Tuning a minibinder against a DUF1064 domain-containing protein

A phenylalanine on one of the target's helices is the most distinctive feature of this site. Glycines a turn to either side leave the helix surface open, and charged loop residues lie at one edge. The target is a DUF1064 domain-containing protein from Alphaproteobacteria, and the binder is a 94-residue minibinder that meets it with helices 1 and 3.

Target sequence: MAGDKRRVRGTKKTAVGGITFDSKREAERWGQLKFLEQGGEIRNLQRQVPVGLVGWGGPILTPTGRPMKAVIDFVYEDKRLNWATVYEDAKGHETDVSKMKRAILSAQGIEVVLS

Starting binder: ELTEEEREERRFRILEFVLRLVEKLIKILKNESGKEKLREVMKEIVEIIEEVEDVFSEEEVKEMIIRNLAFRLEGEIGLDKEELEEAYREVKEE

A model of the two together, with the target as the first chain:
Amino acid sequence: MAGDKRRVRGTKKTAVGGITFDSKREAERWGQLKFLEQGGEIRNLQRQVPVGLVGWGGPILTPTGRPMKAVIDFVYEDKRLNWATVYEDAKGHETDVSKMKRAILSAQGIEVVLS
Amino acid sequence: ELTEEEREERRFRILEFVLRLVEKLIKILKNESGKEKLREVMKEIVEIIEEVEDVFSEEEVKEMIIRNLAFRLEGEIGLDKEELEEAYREVKEE
């Protein structure tokens, strides 16, 4: 339940389809991506997608044995990339933890685009 | 003379252009006096639609723009899709 205090305090009244976003940047990007989906340039747009982190020996686990995950702001298929999956985080604030998780994802072949 | 790929590229460039104009219009409407500029915004939308009519139908572009505006603005300044469509119709019917 606990995110950093900014996420809790930073719940914006920026609504897109009744969704409360973590930041103004995330809400703006969601709107842009919805426009592109409506225009047929992307498909299967999802937000807040958990992706399991994998190391050399398999899935990375927390000390209590739960799968460790990165939550990706947006995941969609892009027509201009022959419908390849794009993983995207809204640019804004990146913590040391989020940088580490993105590096782990890169090592497992998932490149997260910062927008 | 355009290949299918060149036509798709042109279509995408026009879509990006429309998106950038929509972002500008959202900023205008979010300003403190933004609702007072709704008529001017709708005039720009009518002009955009006319400029891209050879690539996108009026209904396609109108829906894309108005749905995006409603998605972005309803929770922030209280303009919903119905209000936006009515404002569009008022300007279009002049």
């Amino acid at each position: 339940m606990a995110g950093d205090k900014r996420r809790v305090r930073g719940t914006k009244k920026t609504a897109v389809g009744g969704i409360t976003f973590d930041s103004k940047r995330e809400a703006e990007r969601w709107g842009q991506l919805k426009f592109l989906e409506q225009g047929g340039e992307i498909r299967n747009l999802q937000r807040q997608v958990p992706v399991g982190l994998v190391g050399w020996g398999g899935p990375i686990l927390t000390p209590t044995g739960r799968p460790m995950k990165a939550v990706i702001d947006f995941v969609y298929e892009d027509k201009r990339l022959n419908w390849a999956t794009v993983y995207e985080d809204a640019k804004g604030h990146e913590t040391d933890v989020s940088k580490m998780k993105r590096a782990i994802l890169s090592a497992q072949g998932i490149e997260v685009v910062l927008s | 003379e355009l290949t299918e790929e060149e036509r798709e590229e042109r279509r995408f460039r026009i879509l990006e252009f429309v998106l950038r104009l929509v972002e500008k219009l959202i900023k205008i409407l979010k300003n403190e006096s933004g609702k007072e500029k709704l008529r001017e915004v709708m005039k720009e939308i009518v002009e955009i639609i006319e400029e891209v009519e050879d690539v996108f139908s009026e209904e396609e572009v109108k829906e894309m723009i108005i749905r995006n505006l409603a998605f972005r603005l309803e929770g922030e300044i209280g303009l919903d899709k119905e209000e936006l469509e009515e404002a569009y119709r008022e300007v279009k019917e002049e």

That phenylalanine is target F35, surrounded at the start by binder L15, V18, L19, M64 and N68. Each variant is compared with the template, meaning the best design so far. All the structures, and every gain, loss or tie, are computed estimates rather than measurements.

The first variant is V22L, and predicted affinity rises. On helix 1, valine only grazes target F35, whereas the longer leucine rests against it, probably covering more of the ring. Elsewhere, binder F71 picks up target K34, and binder R72 stops packing against target E28. L22 goes into the template.

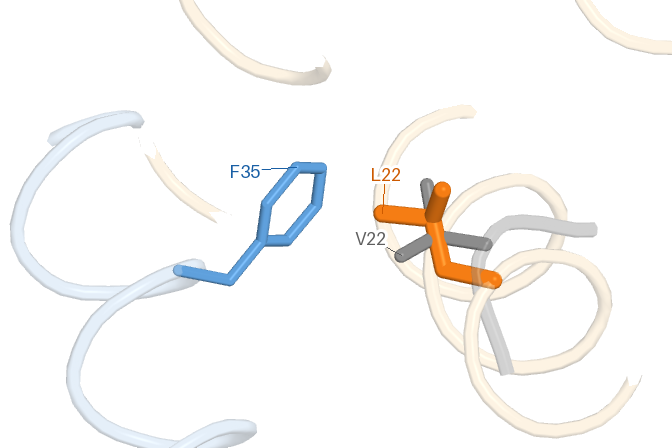
V22L beside target F35, with the old side chain in gray, the new one in orange and the target's residues in blue. The close-ups each come from a single predicted structure, whose polar contacts are dashed; the text goes by what most predictions agree on, which may be fewer bonds.

With L15Y and E76D, predicted affinity falls sharply. Binder L15 lies against target F35, G39 and E41, while E76 on helix 3 only skims target T14 and A15. The variant cannot be placed reliably on the target. A tyrosine may be too bulky for the leucine's spot, though the two edits are not tested apart.

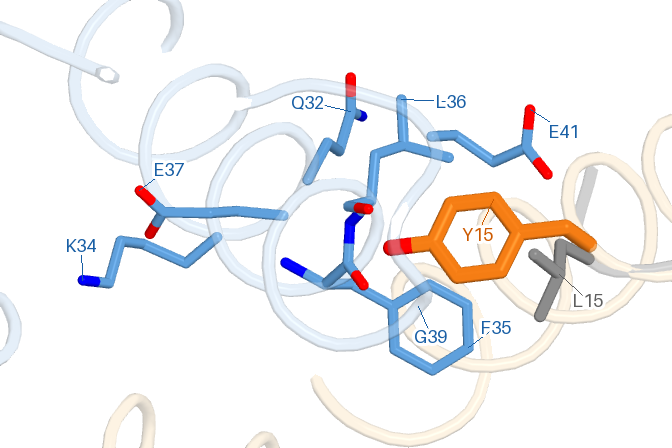
L15Y laid onto the template's pose, with target residues including F35, G39 and E41.

The pair L19M and R72T is strongly disfavored by the calculation. In the template, L19 on helix 1 sits among target Q32, F35 and L36, and R72 on helix 3 leans on target G31. A flexible methionine and a short threonine could loosen both helices' hold at once, but there is no dependable model of the complex to confirm that.

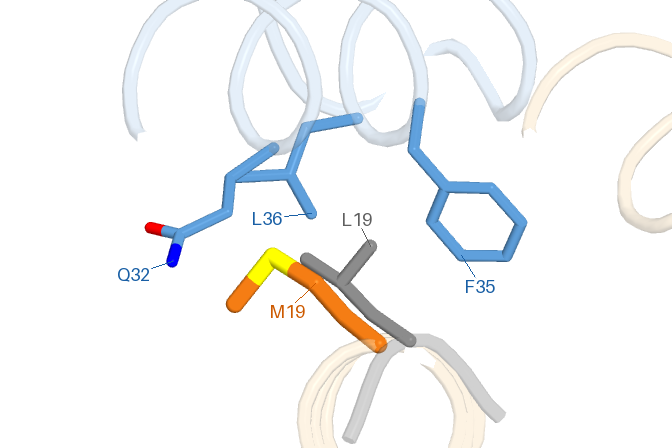
L19M with target Q32, F35 and L36.

Combining F12H with F71Q makes predicted affinity fall steeply. Binder F12 lies against target E41 and R80 at one end of the site, and binder F71 meets target V16, G17, W30 and K34 at the other. Both become more polar, and the binding arrangement turns uncertain. Lost hydrophobic packing at either end could be responsible.

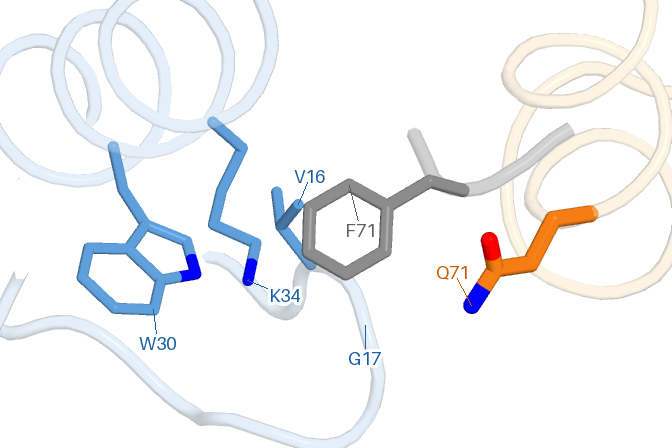
F71Q overlaid on the template's pose, near target V16, G17, W30 and K34.

E8S with M64I leaves predicted affinity about level. Serine gives up binder E8's salt bridge to target K79, but also removes a negative charge close to target E41. On helix 3, isoleucine keeps the methionine's contacts with target F35 and G39 and adds Q38. These effects may be small or may cancel, and neither edit is kept.

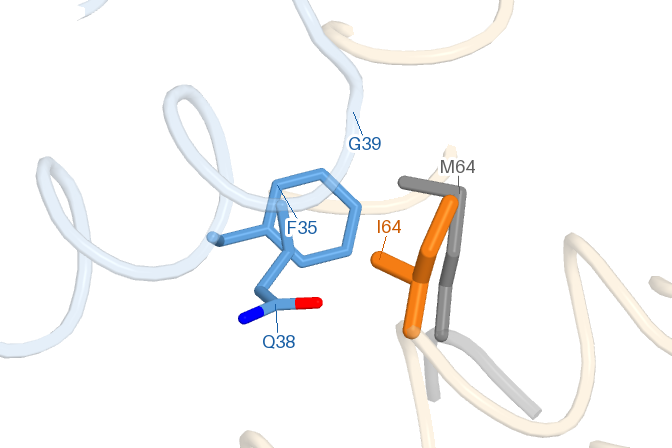
M64I with target F35, Q38 and G39.

F12D, on its own, is heavily disfavored by the calculation. An aspartate might seem a good partner for target R80, but it removes the ring that lies against that arginine and brings a negative charge toward target E41. No trustworthy placement emerges. The likely lesson is that charged side chains also offer carbon surfaces worth covering.

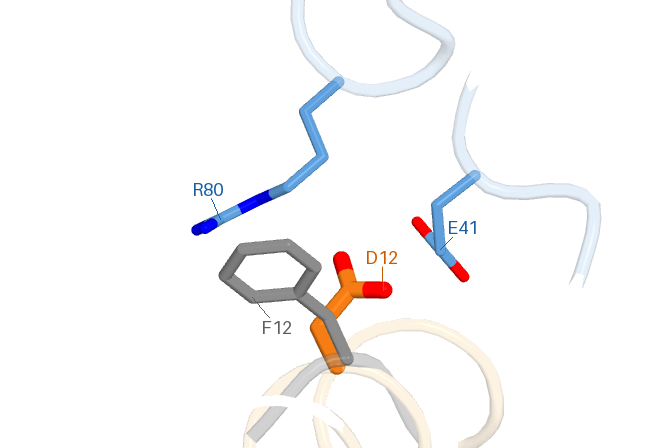
F12D superimposed on the template's pose, beside target E41 and R80.

For F12L plus R67I, predicted affinity falls a long way. Binder R67 only brushes target Q38, while F12 is seated on target E41 and R80, and the variant's own contacts cannot be assigned with confidence. Leucine is hydrophobic but lacks a flat face, so shape may matter at position 12, although R67I could share the blame.

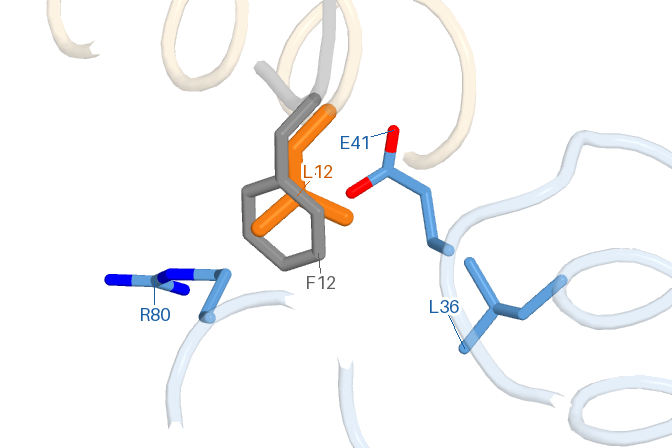
F12L with target L36, E41 and R80.

F12Y, E16M and R67N together are favored by the calculation. Tyrosine preserves the ring's packing against target E41 and R80, and its hydroxyl plausibly suits such polar surroundings. Binder position 16 goes from no lasting contact to a light touch on target L36, and N67 grazes target Q38 much as arginine does. All three edits enter the template, with no way to single one out.

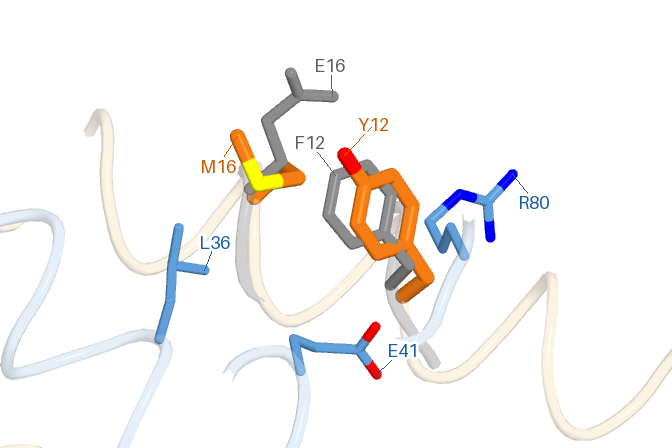
F12Y and E16M near target L36, E41 and R80.

When V18A is paired with N68Y, predicted affinity rises. Alanine on helix 1 still reaches target F35. On helix 3, the asparagine's hydrogen bond to the backbone of target G31 gives way to a tyrosine lying across G31, Q32 and F35. Glycine has no side chain, so a ring can approach the helix closely there, which may explain the gain.

The neighbors adjust too: binder F71 trades target G17 and K34 for F21 and A27, binder E23 loses its packing against target Q32, and binder K30 comes near the like charge of target K24. Both edits are carried forward.

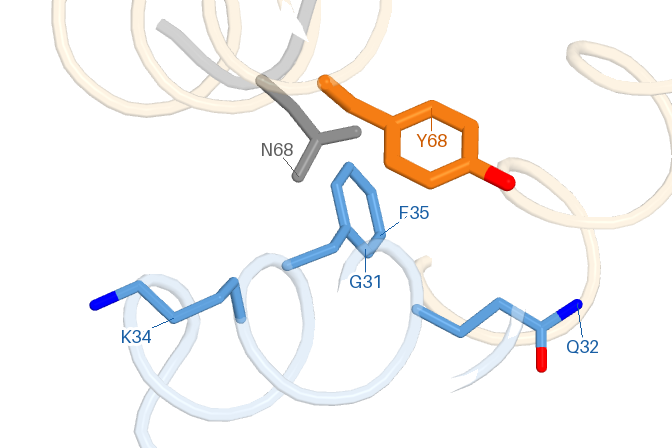
N68Y with target G31, Q32, K34 and F35.

The calculation disfavors L19M combined with F71W. Methionine meets the same target residues as leucine, namely Q32, F35 and L36. Tryptophan retains target V16, F21, W30 and G31, and replaces packing against A27 with a hydrogen bond to its backbone. Little is visibly lost, so the contacts do not explain the decline.

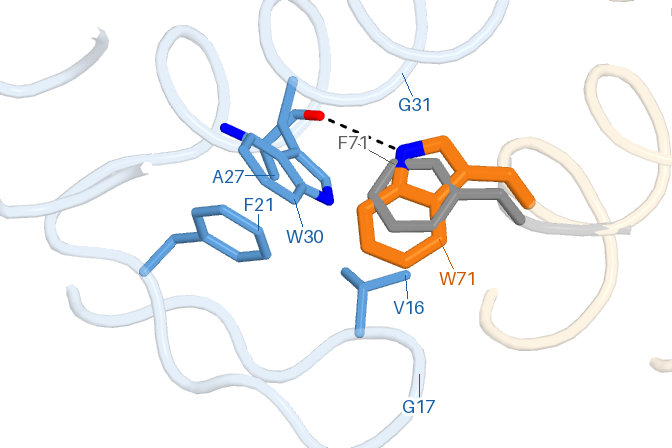
F71W among target V16, G17, F21, A27, W30 and G31.

L15K, L19V and F71A bring a large fall in predicted affinity. Lysine introduces a charge beside target F35, valine shortens the reach toward target Q32 and L36, and alanine removes the ring that covers target V16, F21 and W30. The binder finds no convincing position, and any of these losses of hydrophobic fit might contribute.

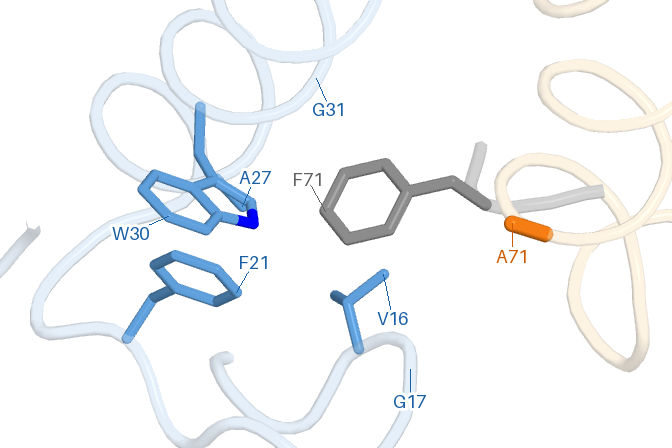
F71A laid onto the template's pose, with target residues including V16, F21 and W30.

Next come L19S and Y68E, which the calculation strongly disfavors. Serine still meets target Q32 and F35 but lets go of L36. Glutamate keeps target F35 and forms a salt bridge with K34, while giving up G31 and Q32. The binder shifts, so that its Y12 and L15 reach target L36 and its M64 leaves target F35 and G39. The new contacts apparently cannot repay the lost central packing.

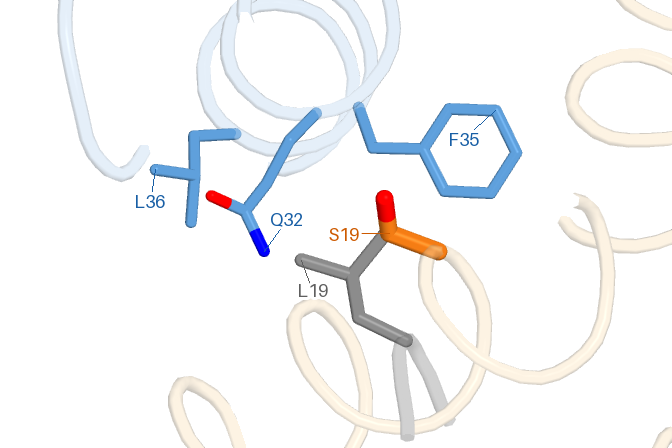
L19S with target Q32, F35 and L36.

E4P makes essentially no difference to predicted affinity. Neither residue has a lasting contact with the target, and proline is often tolerated near the beginning of a helix, as here in helix 1. The template keeps E4.

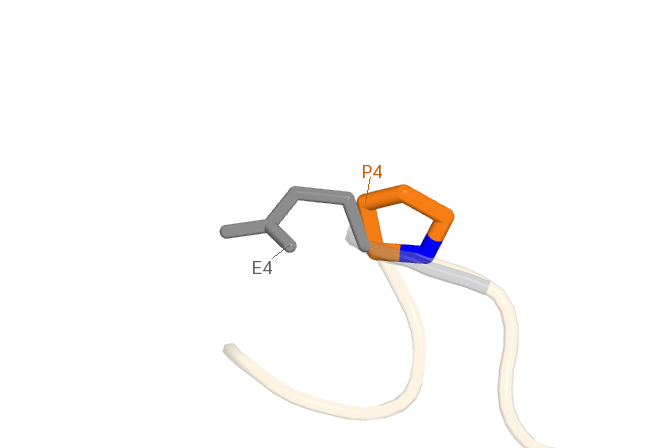
E4P, with no target residue near enough to draw.

Predicted affinity falls with R11Q. In the template, this helix 1 arginine only just reaches target G39, and glutamine makes similarly faint contact with target E41 and K79. Binder F71 also loses target A27. The starting design has a salt bridge from R11 to target E41, so a positive charge may be useful here, but the template's contacts do not establish that.

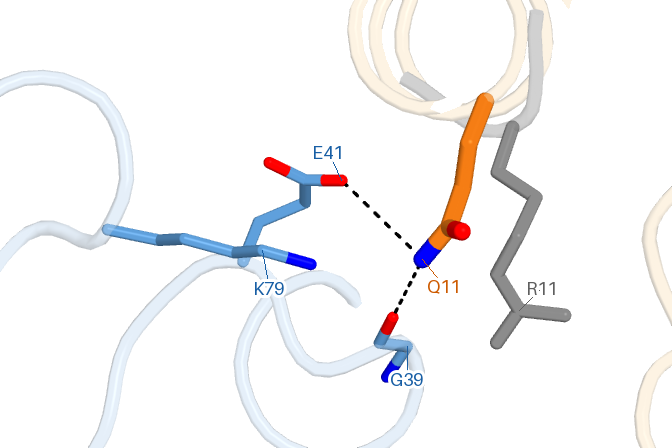
R11Q with target G39, E41 and K79.

The variant carrying L19M, M64E and R72K is disfavored by a wide margin in the calculation. Binder M64 covers target F35, Q38 and G39, where a glutamate would probably be costly to bury. Binder R72 forms a salt bridge with target E28 in the current template, and lysine keeps the charge but changes its geometry. With L19 also altered and no reliable complex to inspect, the cause stays open.

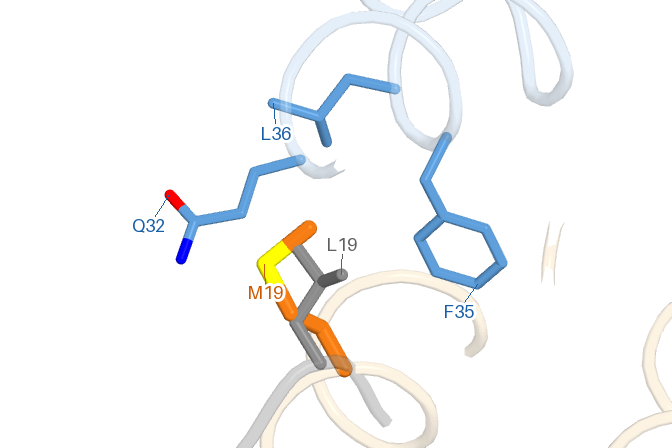
L19M beside target Q32, F35 and L36.

With E63S and R72F, both on helix 3, predicted affinity rises. Serine makes a hydrogen bond to target Q38, which the glutamate hardly reaches. Phenylalanine gives up the salt bridge to target E28 and lies over A27, E28 and G31, a patch whose alanine and glycine plausibly leave room for a flat ring. Binder F71 exchanges target A27 for G17, and binder K30 is no longer close to target K24. Either edit could drive the gain, and both join the template.

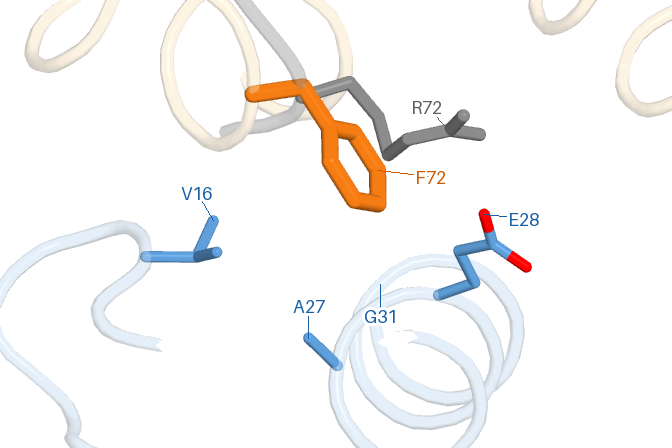
R72F with target V16, A27, E28 and G31.

L19F alone is disfavored by the calculation. The ring touches target Q32, F35 and L36, just as leucine does, so the list of partners offers no explanation. One reasonable inference is that this central spot suits leucine's size and shape better than a larger, rigid side chain.

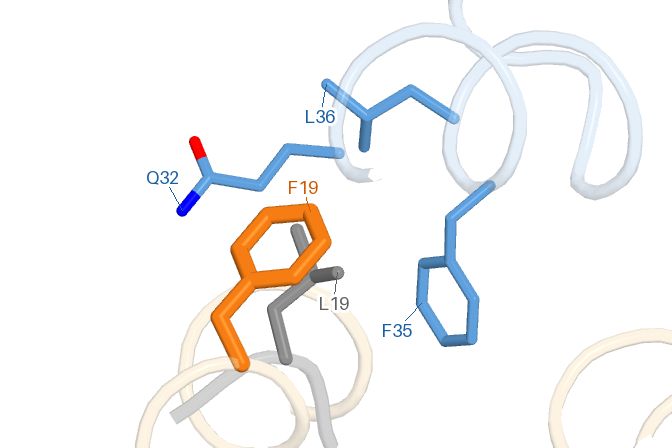
L19F with target Q32, F35 and L36.

Predicted affinity holds steady for F17E with E50R. These binder positions, on helices 1 and 2, make no persistent contact with the target before or after, which probably explains why such drastic chemical changes matter so little. Neither is adopted.

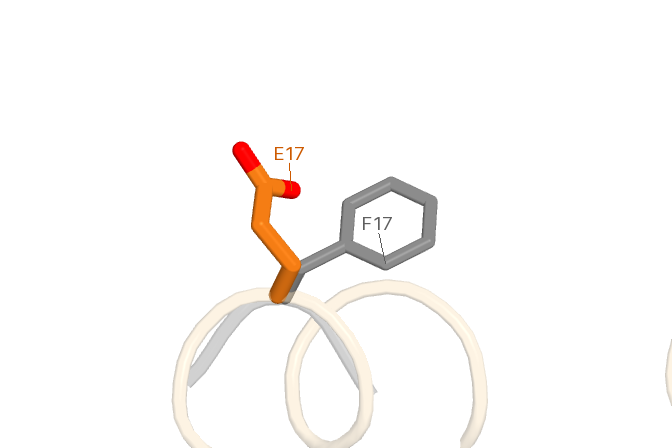
F17E, with no target residue close enough to show.

L2M is neutral in the calculation. It sits in the binder's N-terminal loop, where neither leucine nor methionine engages the target consistently, and the template stays as it is.

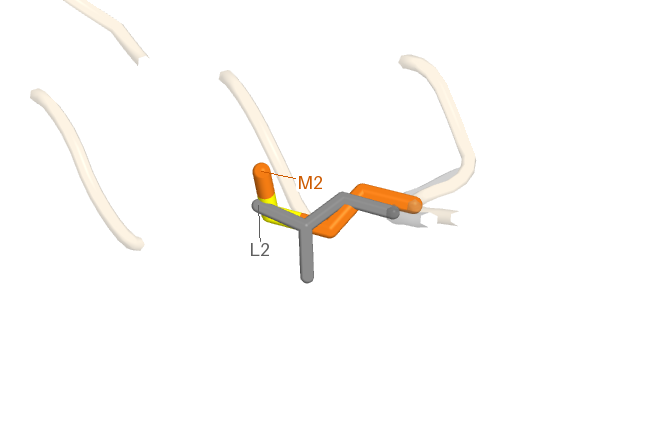
L2M, with no target residue within drawing range.

The best design overall is therefore the template carrying F12Y, E16M, V18A, V22L, E63S, R67N, N68Y and R72F, whose predicted affinity is far above that of the starting binder.

Final binder: ELTEEEREERRYRILMFALRLLEKLIKILKNESGKEKLREVMKEIVEIIEEVEDVFSEEEVKSMIINYLAFFLEGEIGLDKEELEEAYREVKEE

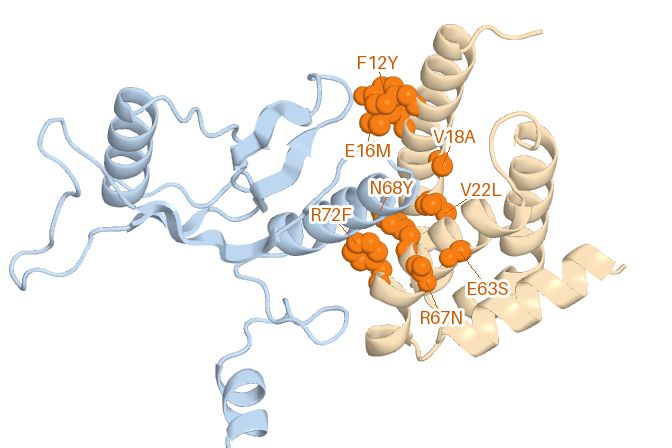
The whole final complex, with the target in pale blue, the binder in pale orange and side chains that differ from the start as orange spheres.

For this target, the predictions favor a hydrophobic cradle around its F35, built from binder L15, A18, L19, L22, M64 and Y68. Leucine is preferred to valine at 22 and to phenylalanine at 19, and every variant replacing L15 or L19 fares worse, though most carry other edits too. Isoleucine appears acceptable at 64.

They also favor aromatic rings at four binder positions: tyrosine or phenylalanine at 12 against target E41 and R80, tyrosine at 68 and phenylalanine at 72 around target G31, and phenylalanine at 71 against target V16, F21 and W30. Much of that evidence comes from combined edits. At the rim, the favored design keeps R11, uses binder S63 and N67 to hydrogen-bond to target Q38 and binder E23 to target Q32, and pairs binder E8 and E9 with target K79 and R80.

The predictions argue against putting charged or small polar residues in place of the packing side chains at binder positions 12, 15, 19, 64, 68 and 71, even where a new salt bridge is on offer. Edits away from the interface, at 2, 4, 17 and 50, are expected to change little.